# Fitting a nanobody to the 4-fold beta flower protein

Let's begin with the surface our nanobody covers on the 4-fold beta flower protein of the Burkholderia cepacia complex. It is a patch of strands and loops, where hydrophobic side chains lie among charged and polar ones.

Here is the target: MLALYQKNGAVYAWLDETSGRILDLRGKNLAFVDGDSVYGWNGRHIGWWQDGHIRDQNGAVAMFTDAASNLGVVAPVKAVRPVQPIKSIAPIRPVKSVKPIRPVRQLSWAAKMPF

And here is the starting binder: QVQLVESGGGLVQAGGSLRLSCAASGLTSRNYGFGWFRQAPGKEREFVAAINFLGLPKYADSVKGRFTISRDNSKNTQYLQMNSLKPEDTAVYYCAANKYTISTSASEVEYWGQGTQVTVSS

The two are predicted to dock like this:
Amino acid sequence: MLALYQKNGAVYAWLDETSGRILDLRGKNLAFVDGDSVYGWNGRHIGWWQDGHIRDQNGAVAMFTDAASNLGVVAPVKAVRPVQPIKSIAPIRPVKSVKPIRPVRQLSWAAKMPF
Amino acid sequence: QVQLVESGGGLVQAGGSLRLSCAASGLTSRNYGFGWFRQAPGKEREFVAAINFLGLPKYADSVKGRFTISRDNSKNTQYLQMNSLKPEDTAVYYCAANKYTISTSASEVEYWGQGTQVTVSS
């Protein structure tokens, strides 16, 4: 799985490339990726996948992978990765909310995590 | 019905370039990984390059630095730019698609194209 690093350089979550899921450090289902969008398991649109990183609904950087580019912010020194968790069973994907208009990219970090 | 159609193959001199295209239909390409495998006469089909649904590329060691895979989801098309071609790159190139991510193992590929011939002369 890919590590999703936060502003302080710690791993916040794991991105499972084989199922498109985002998992917490305990392997619990947080969100999923569908194209350029990140959804919660309640079907709400909660973020944007772009250029190896995730942006919030304001267009600010929430978290990033080792493959990230075009952040527009200074990336932190990455912390040591925790041990990858045992993945929880994948839920059935919900009916997704209507996708909003993509926000203008901000050159800032998100004020809070979108999930 | 999923269909993958390759184009851009042909004959090229060593050191030359070719760009392969693979147009997909019958799938939502944004949720698919795409890739290329190749098969030379007398050899097994081997992994060349892949780009997953997140837009992250992966390459065989033999092509790193020479080949670039990309995708255009608005056109349901993926591309393989092949530079600095060598005679050992001569093969039939097959487009591949899987949901999310392509394995380097040909046996795990869900969908195949018909193949396009690439011939590199010395």

We number sequentially along each chain, without an antibody scheme. Every structure is modeled, and every effect on binding is an estimate that no experiment has tested.

All three binding loops take part. In CDR1, Arg30 rests on target Gly35, and Asn31 hydrogen-bonds to target Asp34. In CDR2, Asn52 bonds to target Glu17, while Phe53 lies against target Glu17, Gly20 and Val33. Leu54 covers target Leu15, Val33 and Trp49, making a backbone hydrogen bond with that tryptophan. In CDR3, Tyr100 leans on target Thr18 and Ser19 and bonds to Arg93, and Thr101 bonds to the backbone of target Glu17.

A script picks the replacements, and we compare each variant with the best design so far, the reference.

## Arg30Met, Asn31Ile and Leu54Tyr

Should we make Arg30Met, Asn31Ile and Leu54Tyr, predicted recognition of the target deteriorates sharply. No reliable pose emerges, so we can only infer why. Isoleucine cannot keep asparagine's bond to target Asp34, and tyrosine may crowd leucine's hydrophobic site.

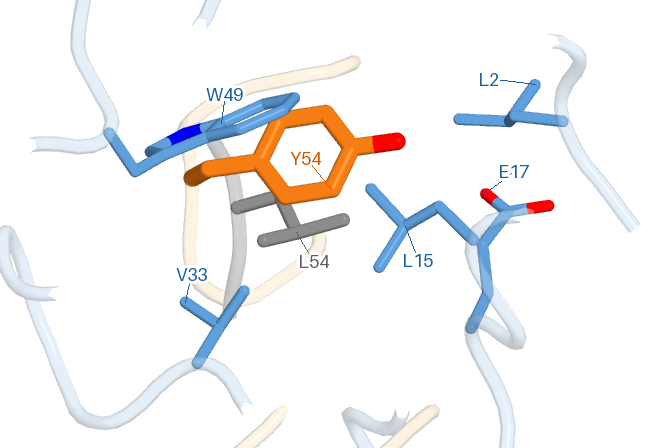
Leu54Tyr near target Leu15, Val33 and Trp49, overlaid on the reference pose, with the old side chain gray, the new orange and target residues blue. Here and below, any dashes link polar atoms that lie close in one sampled model; the description keeps to bonds found in a majority of the models.

## Asn31Lys, Asn52Met and Phe53Leu

Given Asn31Lys, Asn52Met and Phe53Leu, the binder is predicted to bind far less readily. Its placement is uncertain, but losing both asparagines plausibly costs the bonds to target Asp34 and Glu17.

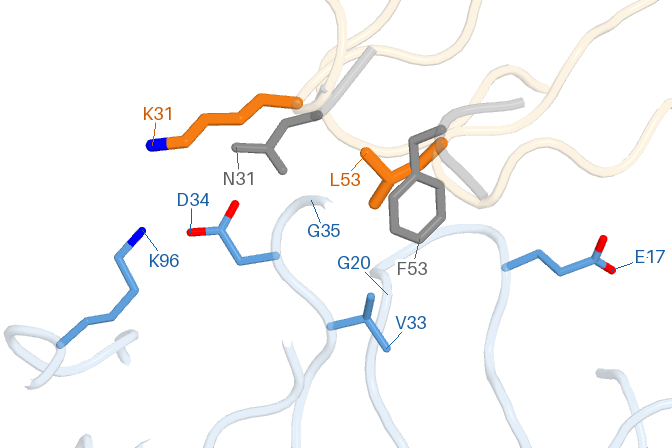
Phe53Leu and Asn31Lys near target Glu17, Val33 and Asp34.

## Asn31Phe, Leu54Phe and Leu56Gly

The binder bearing Asn31Phe, Leu54Phe and Leu56Gly is expected to engage much less tightly than the reference. We have no dependable contacts to inspect. Two new rings may fit poorly, and although Leu56 only grazes the target, glycine could loosen CDR2.

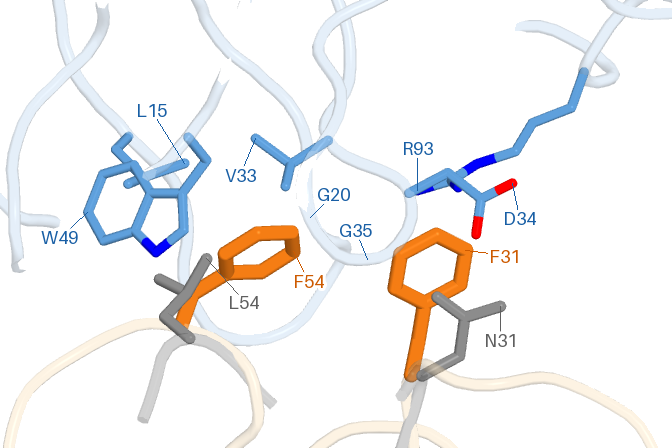
Leu54Phe and Asn31Phe on the reference pose, near target Val33, Asp34 and Trp49.

## Arg30Lys, Phe53His and Leu56Ile

With Arg30Lys, Phe53His and Leu56Ile, predicted affinity increases. Where arginine rests on target Gly35, Lys30 adds a salt bridge to Asp34, despite the target's positive Lys96 nearby. His53 trades phenylalanine's packing for a hydrogen bond to the backbone of target Glu17, while Thr101 loses its own bond there. Ile56 settles against target Ala67.

The salt bridge may help, but we cannot divide the credit. All three replacements enter the new reference.

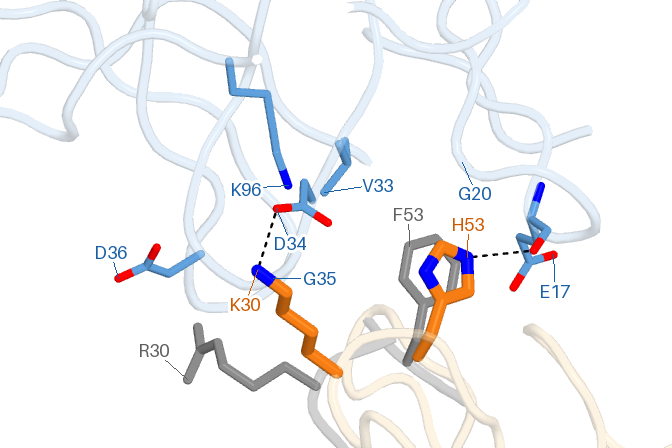
Arg30Lys and Phe53His near target Glu17, Asp34 and Lys96.

## Asn31Tyr, Leu54Lys and Tyr100Trp

Should we introduce Asn31Tyr, Leu54Lys and Tyr100Trp, modeled recognition worsens greatly. The pose is unresolved. Lysine would put a charge where leucine covers target Leu15, Val33 and Trp49, and burying a charge is usually costly.

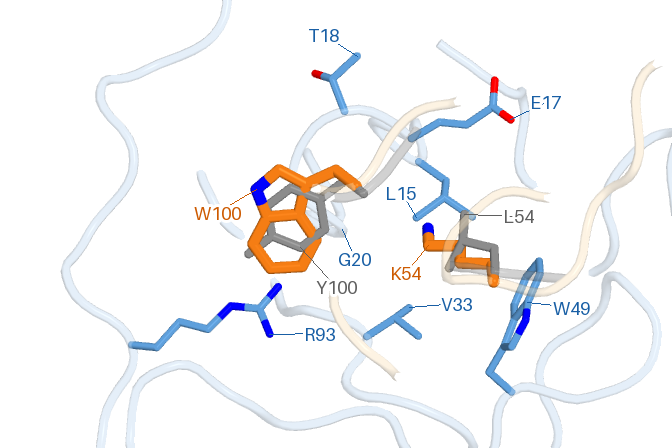
Leu54Lys and Tyr100Trp on the reference pose, near target Leu15, Thr18 and Trp49.

## Asn31Gly and His53Phe

Carrying Asn31Gly and His53Phe, the binder is computed to bind far less readily. Asparagine only brushes the target in this reference, and glycine makes no lasting contact. Phe53 lies against target Glu17 and Gly20 but lacks histidine's hydrogen bond, while binder Leu54 and Thr101 lose their packing on Glu17. A poorer hold on that target loop may explain the drop.

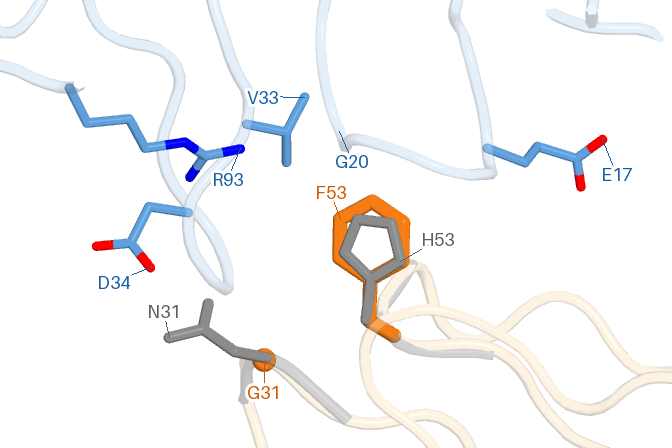
His53Phe and Asn31Gly near target Glu17, Gly20 and Asp34.

## Lys30Asp, Asn31Gly and Leu54Pro

The variant bearing Lys30Asp, Asn31Gly and Leu54Pro is predicted to engage much less tightly than the reference. Aspartate would turn the salt bridge with target Asp34 into a repulsion, though we have no trustworthy pose to check.

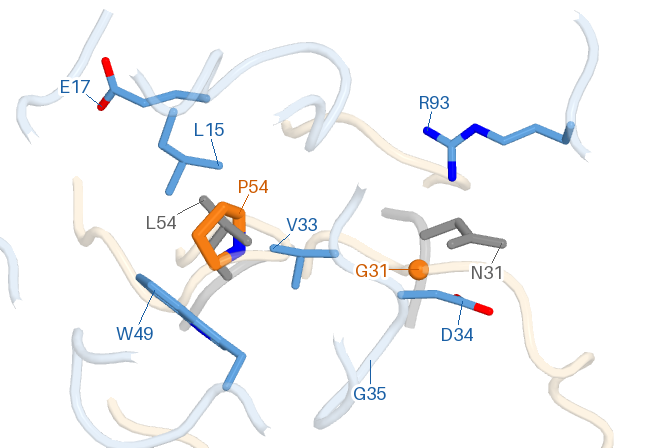
Leu54Pro and Asn31Gly near target Leu15, Asp34 and Trp49.

## Asn31Gly, His53Phe and Leu54Pro

With Asn31Gly, His53Phe and Leu54Pro, affinity is expected to increase, and the binder shifts. Gly31 makes a backbone-to-backbone hydrogen bond with target Gly35. Phe53 gives up histidine's bond and takes over leucine's former partners, target Leu15, Glu17, Val33 and Trp49, while Pro54 sits against target Leu2 and Trp49. Lys30 loses its salt bridge and, along with binder Thr28, meets target Asp36.

Notice that only the proline separates this variant from the Asn31Gly and His53Phe pair. In this setting it makes the difference, perhaps by freeing the hydrophobic patch for phenylalanine. We carry all three forward as the reference.

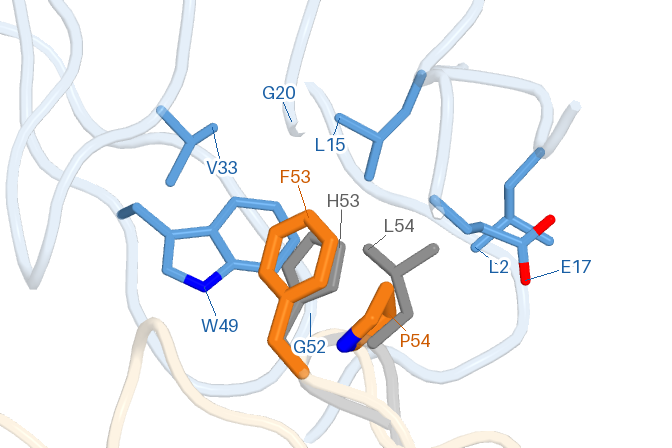
Leu54Pro and His53Phe near target Leu2, Leu15, Val33 and Trp49, with the old binder laid onto the new pose.

## Pro54Leu, Gly55Leu and Tyr100Phe

Should we make Pro54Leu, Gly55Leu and Tyr100Phe, predicted recognition deteriorates badly. Leu54 reclaims target Leu15 and Val33, the pose moves, and CDR1 loses its contacts with target Asp36. Leu55 finds no steady partner. Phe100 lacks tyrosine's bonds to target Arg93 and the Val33 backbone, so several losses probably add up.

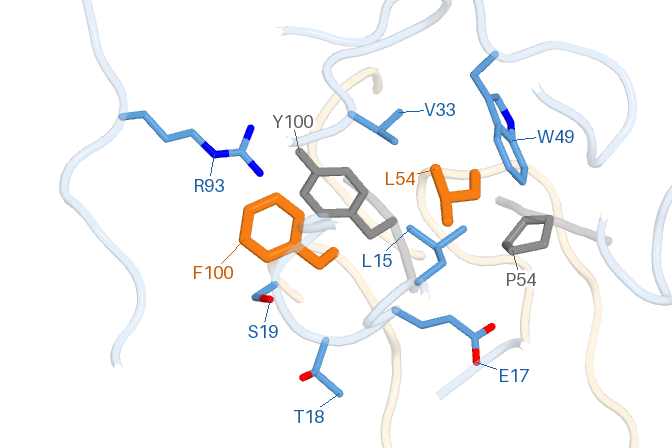
Tyr100Phe and Pro54Leu near target Val33, Trp49 and Arg93.

## Thr28Ile, Phe53Tyr and Gly55Ala

Given Thr28Ile, Phe53Tyr and Gly55Ala, the binder is expected to bind much less readily. It cannot be placed with confidence. Tyrosine's hydroxyl may sit badly on the hydrophobic patch, or alanine may strain CDR2.

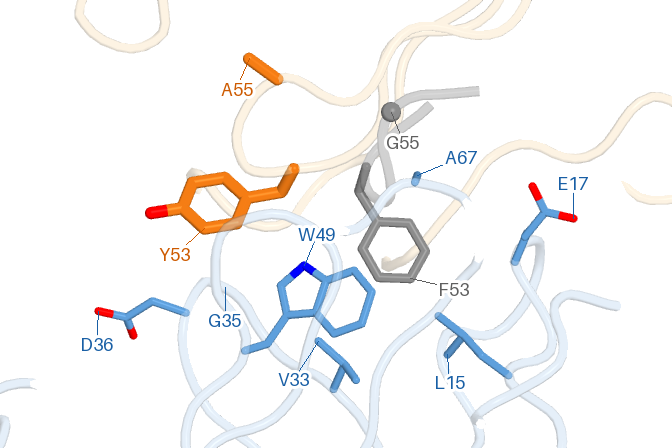
Phe53Tyr and Gly55Ala near target Leu15, Trp49 and Ala67.

## Gly31Val, Phe53Trp and Tyr100Arg

The binder bearing Gly31Val, Phe53Trp and Tyr100Arg is modeled as engaging far less tightly than the reference. Val31 touches target Gly35 without glycine's backbone bond, and the contacts with target Asp36 disappear. Trp53 still covers the hydrophobic patch. Arg100 bonds to the target backbone but brings its charge close to target Arg93, which probably repels it.

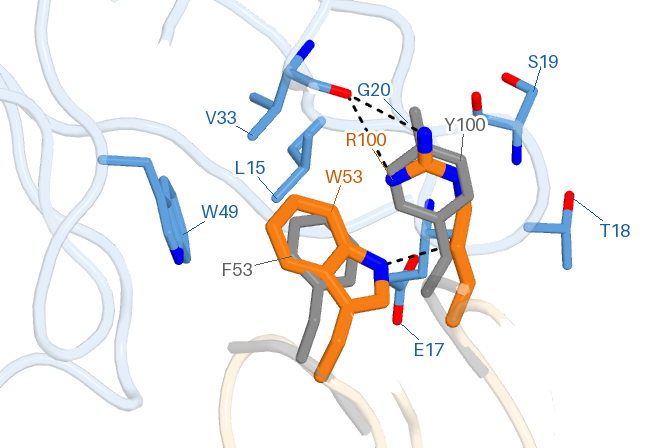
Tyr100Arg and Phe53Trp near target Glu17, Ser19, Val33 and Trp49.

## Lys30Arg and Tyr100Phe

With Lys30Arg and Tyr100Phe, predicted affinity decreases, though less steeply. Arginine keeps lysine's contacts and adds packing on target Trp49. Phenylalanine stays on the target loop from Thr18 to Gly20 but loses the bonds to Arg93 and the Val33 backbone. The missing hydroxyl is the likelier cause, although this pair doesn't isolate it.

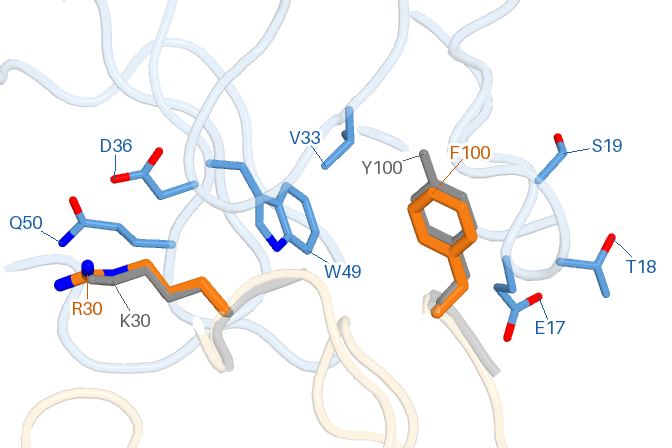
Tyr100Phe and Lys30Arg near target Thr18, Val33, Asp36 and Trp49.

## Lys30Ile, Gly31Ala and Phe53Asn

Should we introduce Lys30Ile, Gly31Ala and Phe53Asn, computed recognition falls steeply. No convincing pose results, but small, polar asparagine seems a poor substitute for a ring against target Leu15, Val33 and Trp49.

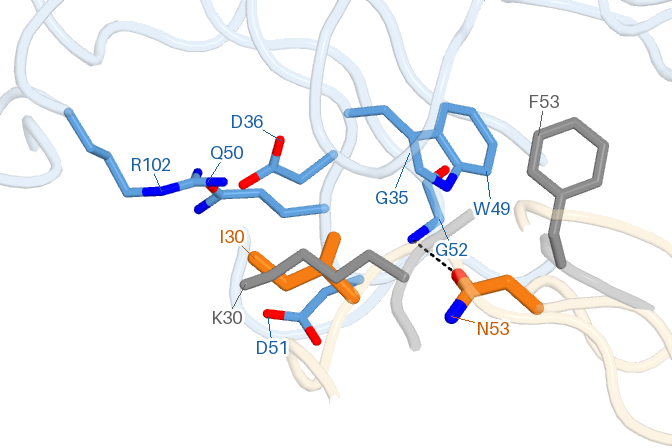
Phe53Asn and Lys30Ile near target Asp36, Trp49 and Gln50.

## Lys30Leu and Pro54Leu

Carrying Lys30Leu and Pro54Leu, the binder is predicted to bind far less readily. Its position is unclear. Leu54 may compete with binder Phe53 for the hydrophobic patch, and Leu30 may suit the polar target residues Asp36 and Gln50 poorly.

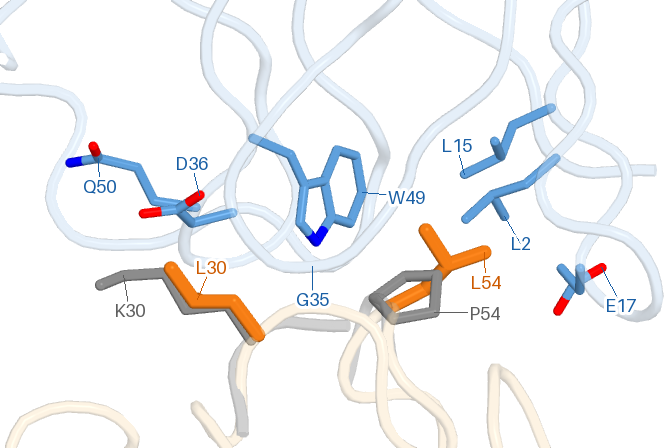
Pro54Leu and Lys30Leu on the reference pose, near target Leu2, Asp36 and Trp49.

## Phe53Tyr, Pro54Gln and Tyr100Arg

The variant bearing Phe53Tyr, Pro54Gln and Tyr100Arg is expected to engage much less tightly than the reference. Lacking a firm pose, we reason from chemistry: two hydrophobic contacts become more polar, and arginine would again face target Arg93.

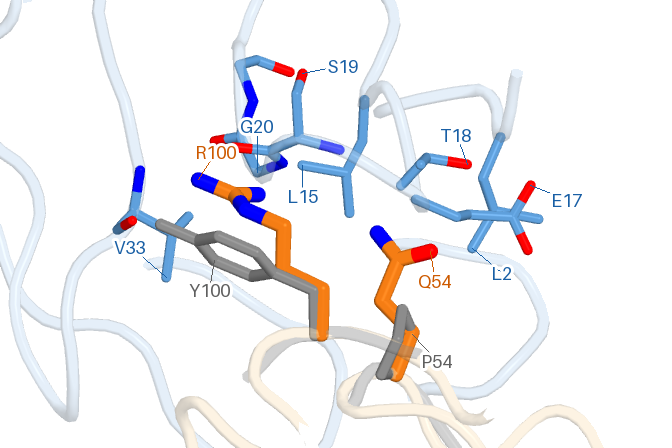
Tyr100Arg and Pro54Gln on the reference pose, near target Leu2, Ser19 and Val33.

## Lys30Arg, Phe34Tyr and Tyr100Lys

With Lys30Arg, Phe34Tyr and Tyr100Lys, predicted affinity drops sharply, and the contacts are uncertain. Lys100 would replace a hydrogen-bond partner of target Arg93 with a like charge. Binder Phe34 has no regular target contact, so any effect there may be indirect.

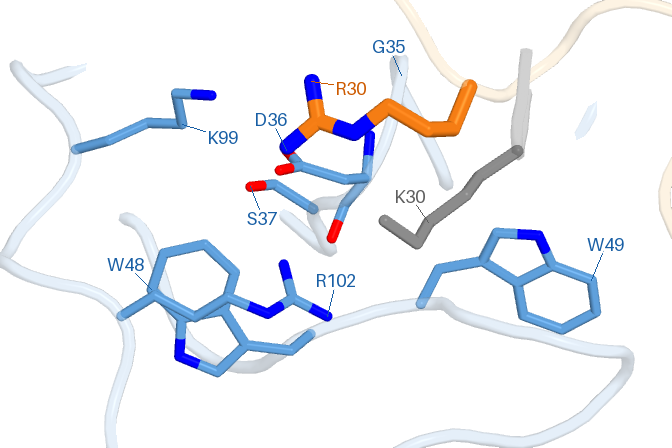
Lys30Arg on the reference pose, near target Asp36, Trp49 and Arg102.

## Lys30Asp and Ile56Val

Should we make Lys30Asp and Ile56Val, predicted recognition improves, and both are kept. Asp30 retains the packing on target Asp36 and the backbone bond with Trp49, but leaves Gln50. It escapes lysine's like charge, target Arg102, only to approach its own, target Asp51. Val56 keeps target Leu2 and lets go of Ala67. These contacts don't clearly explain the gain.

Remember that Lys30Asp also appears in a much poorer variant, with His53 and Ile56, so its value seems to depend on its neighbors.

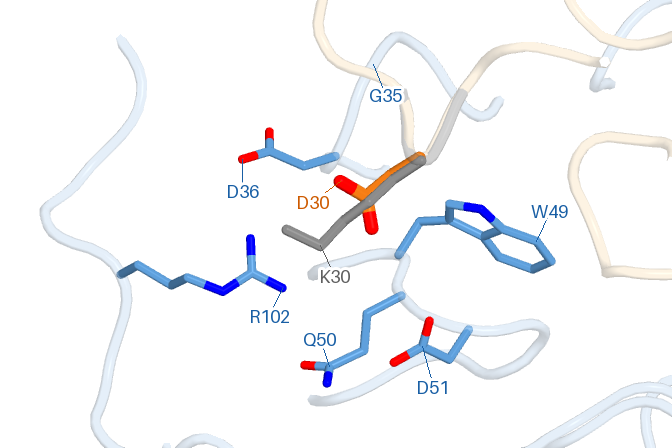
Lys30Asp near target Asp36, Asp51 and Arg102.

## What this target wants

That variant is our best overall, with predicted binding far better than at the start. It carries Arg30Asp, Asn31Gly, Leu54Pro and Leu56Val.

Here is its sequence: QVQLVESGGGLVQAGGSLRLSCAASGLTSDGYGFGWFRQAPGKEREFVAAINFPGVPKYADSVKGRFTISRDNSKNTQYLQMNSLKPEDTAVYYCAANKYTISTSASEVEYWGQGTQVTVSS

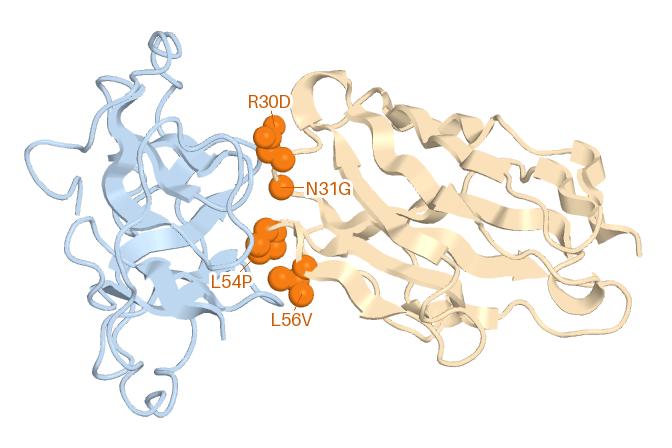
The whole final complex, with the target pale blue, the binder pale orange and side chains that differ from the start as orange spheres.

The predictions favor a hydrophobic center in CDR2, with Phe53 on target Leu15, Val33 and Trp49, a compact proline at 54, and a small aliphatic residue at 56 against target Leu2. In CDR1 they favor glycine at 31, its backbone bonded to target Gly35, with Thr28 and Asp30 against target Asp36. Position 30 accommodates either charge, depending on context.

Around that center they favor polar partners. Tyr100 offers both a ring and a hydroxyl, bonding to target Arg93 and the Val33 backbone. Binder Asn52 and Thr101 hold target Glu17, binder Lys99 pairs with target Asp34, and framework Asn73 bonds to target Asp51, though none is tested alone.

They disfavor positive charge or a missing hydroxyl at binder position 100 and, once Pro54 is in place, larger residues at 31 or 54 and polar ones at 53. Those warnings come from combined replacements, so judge neighboring positions together.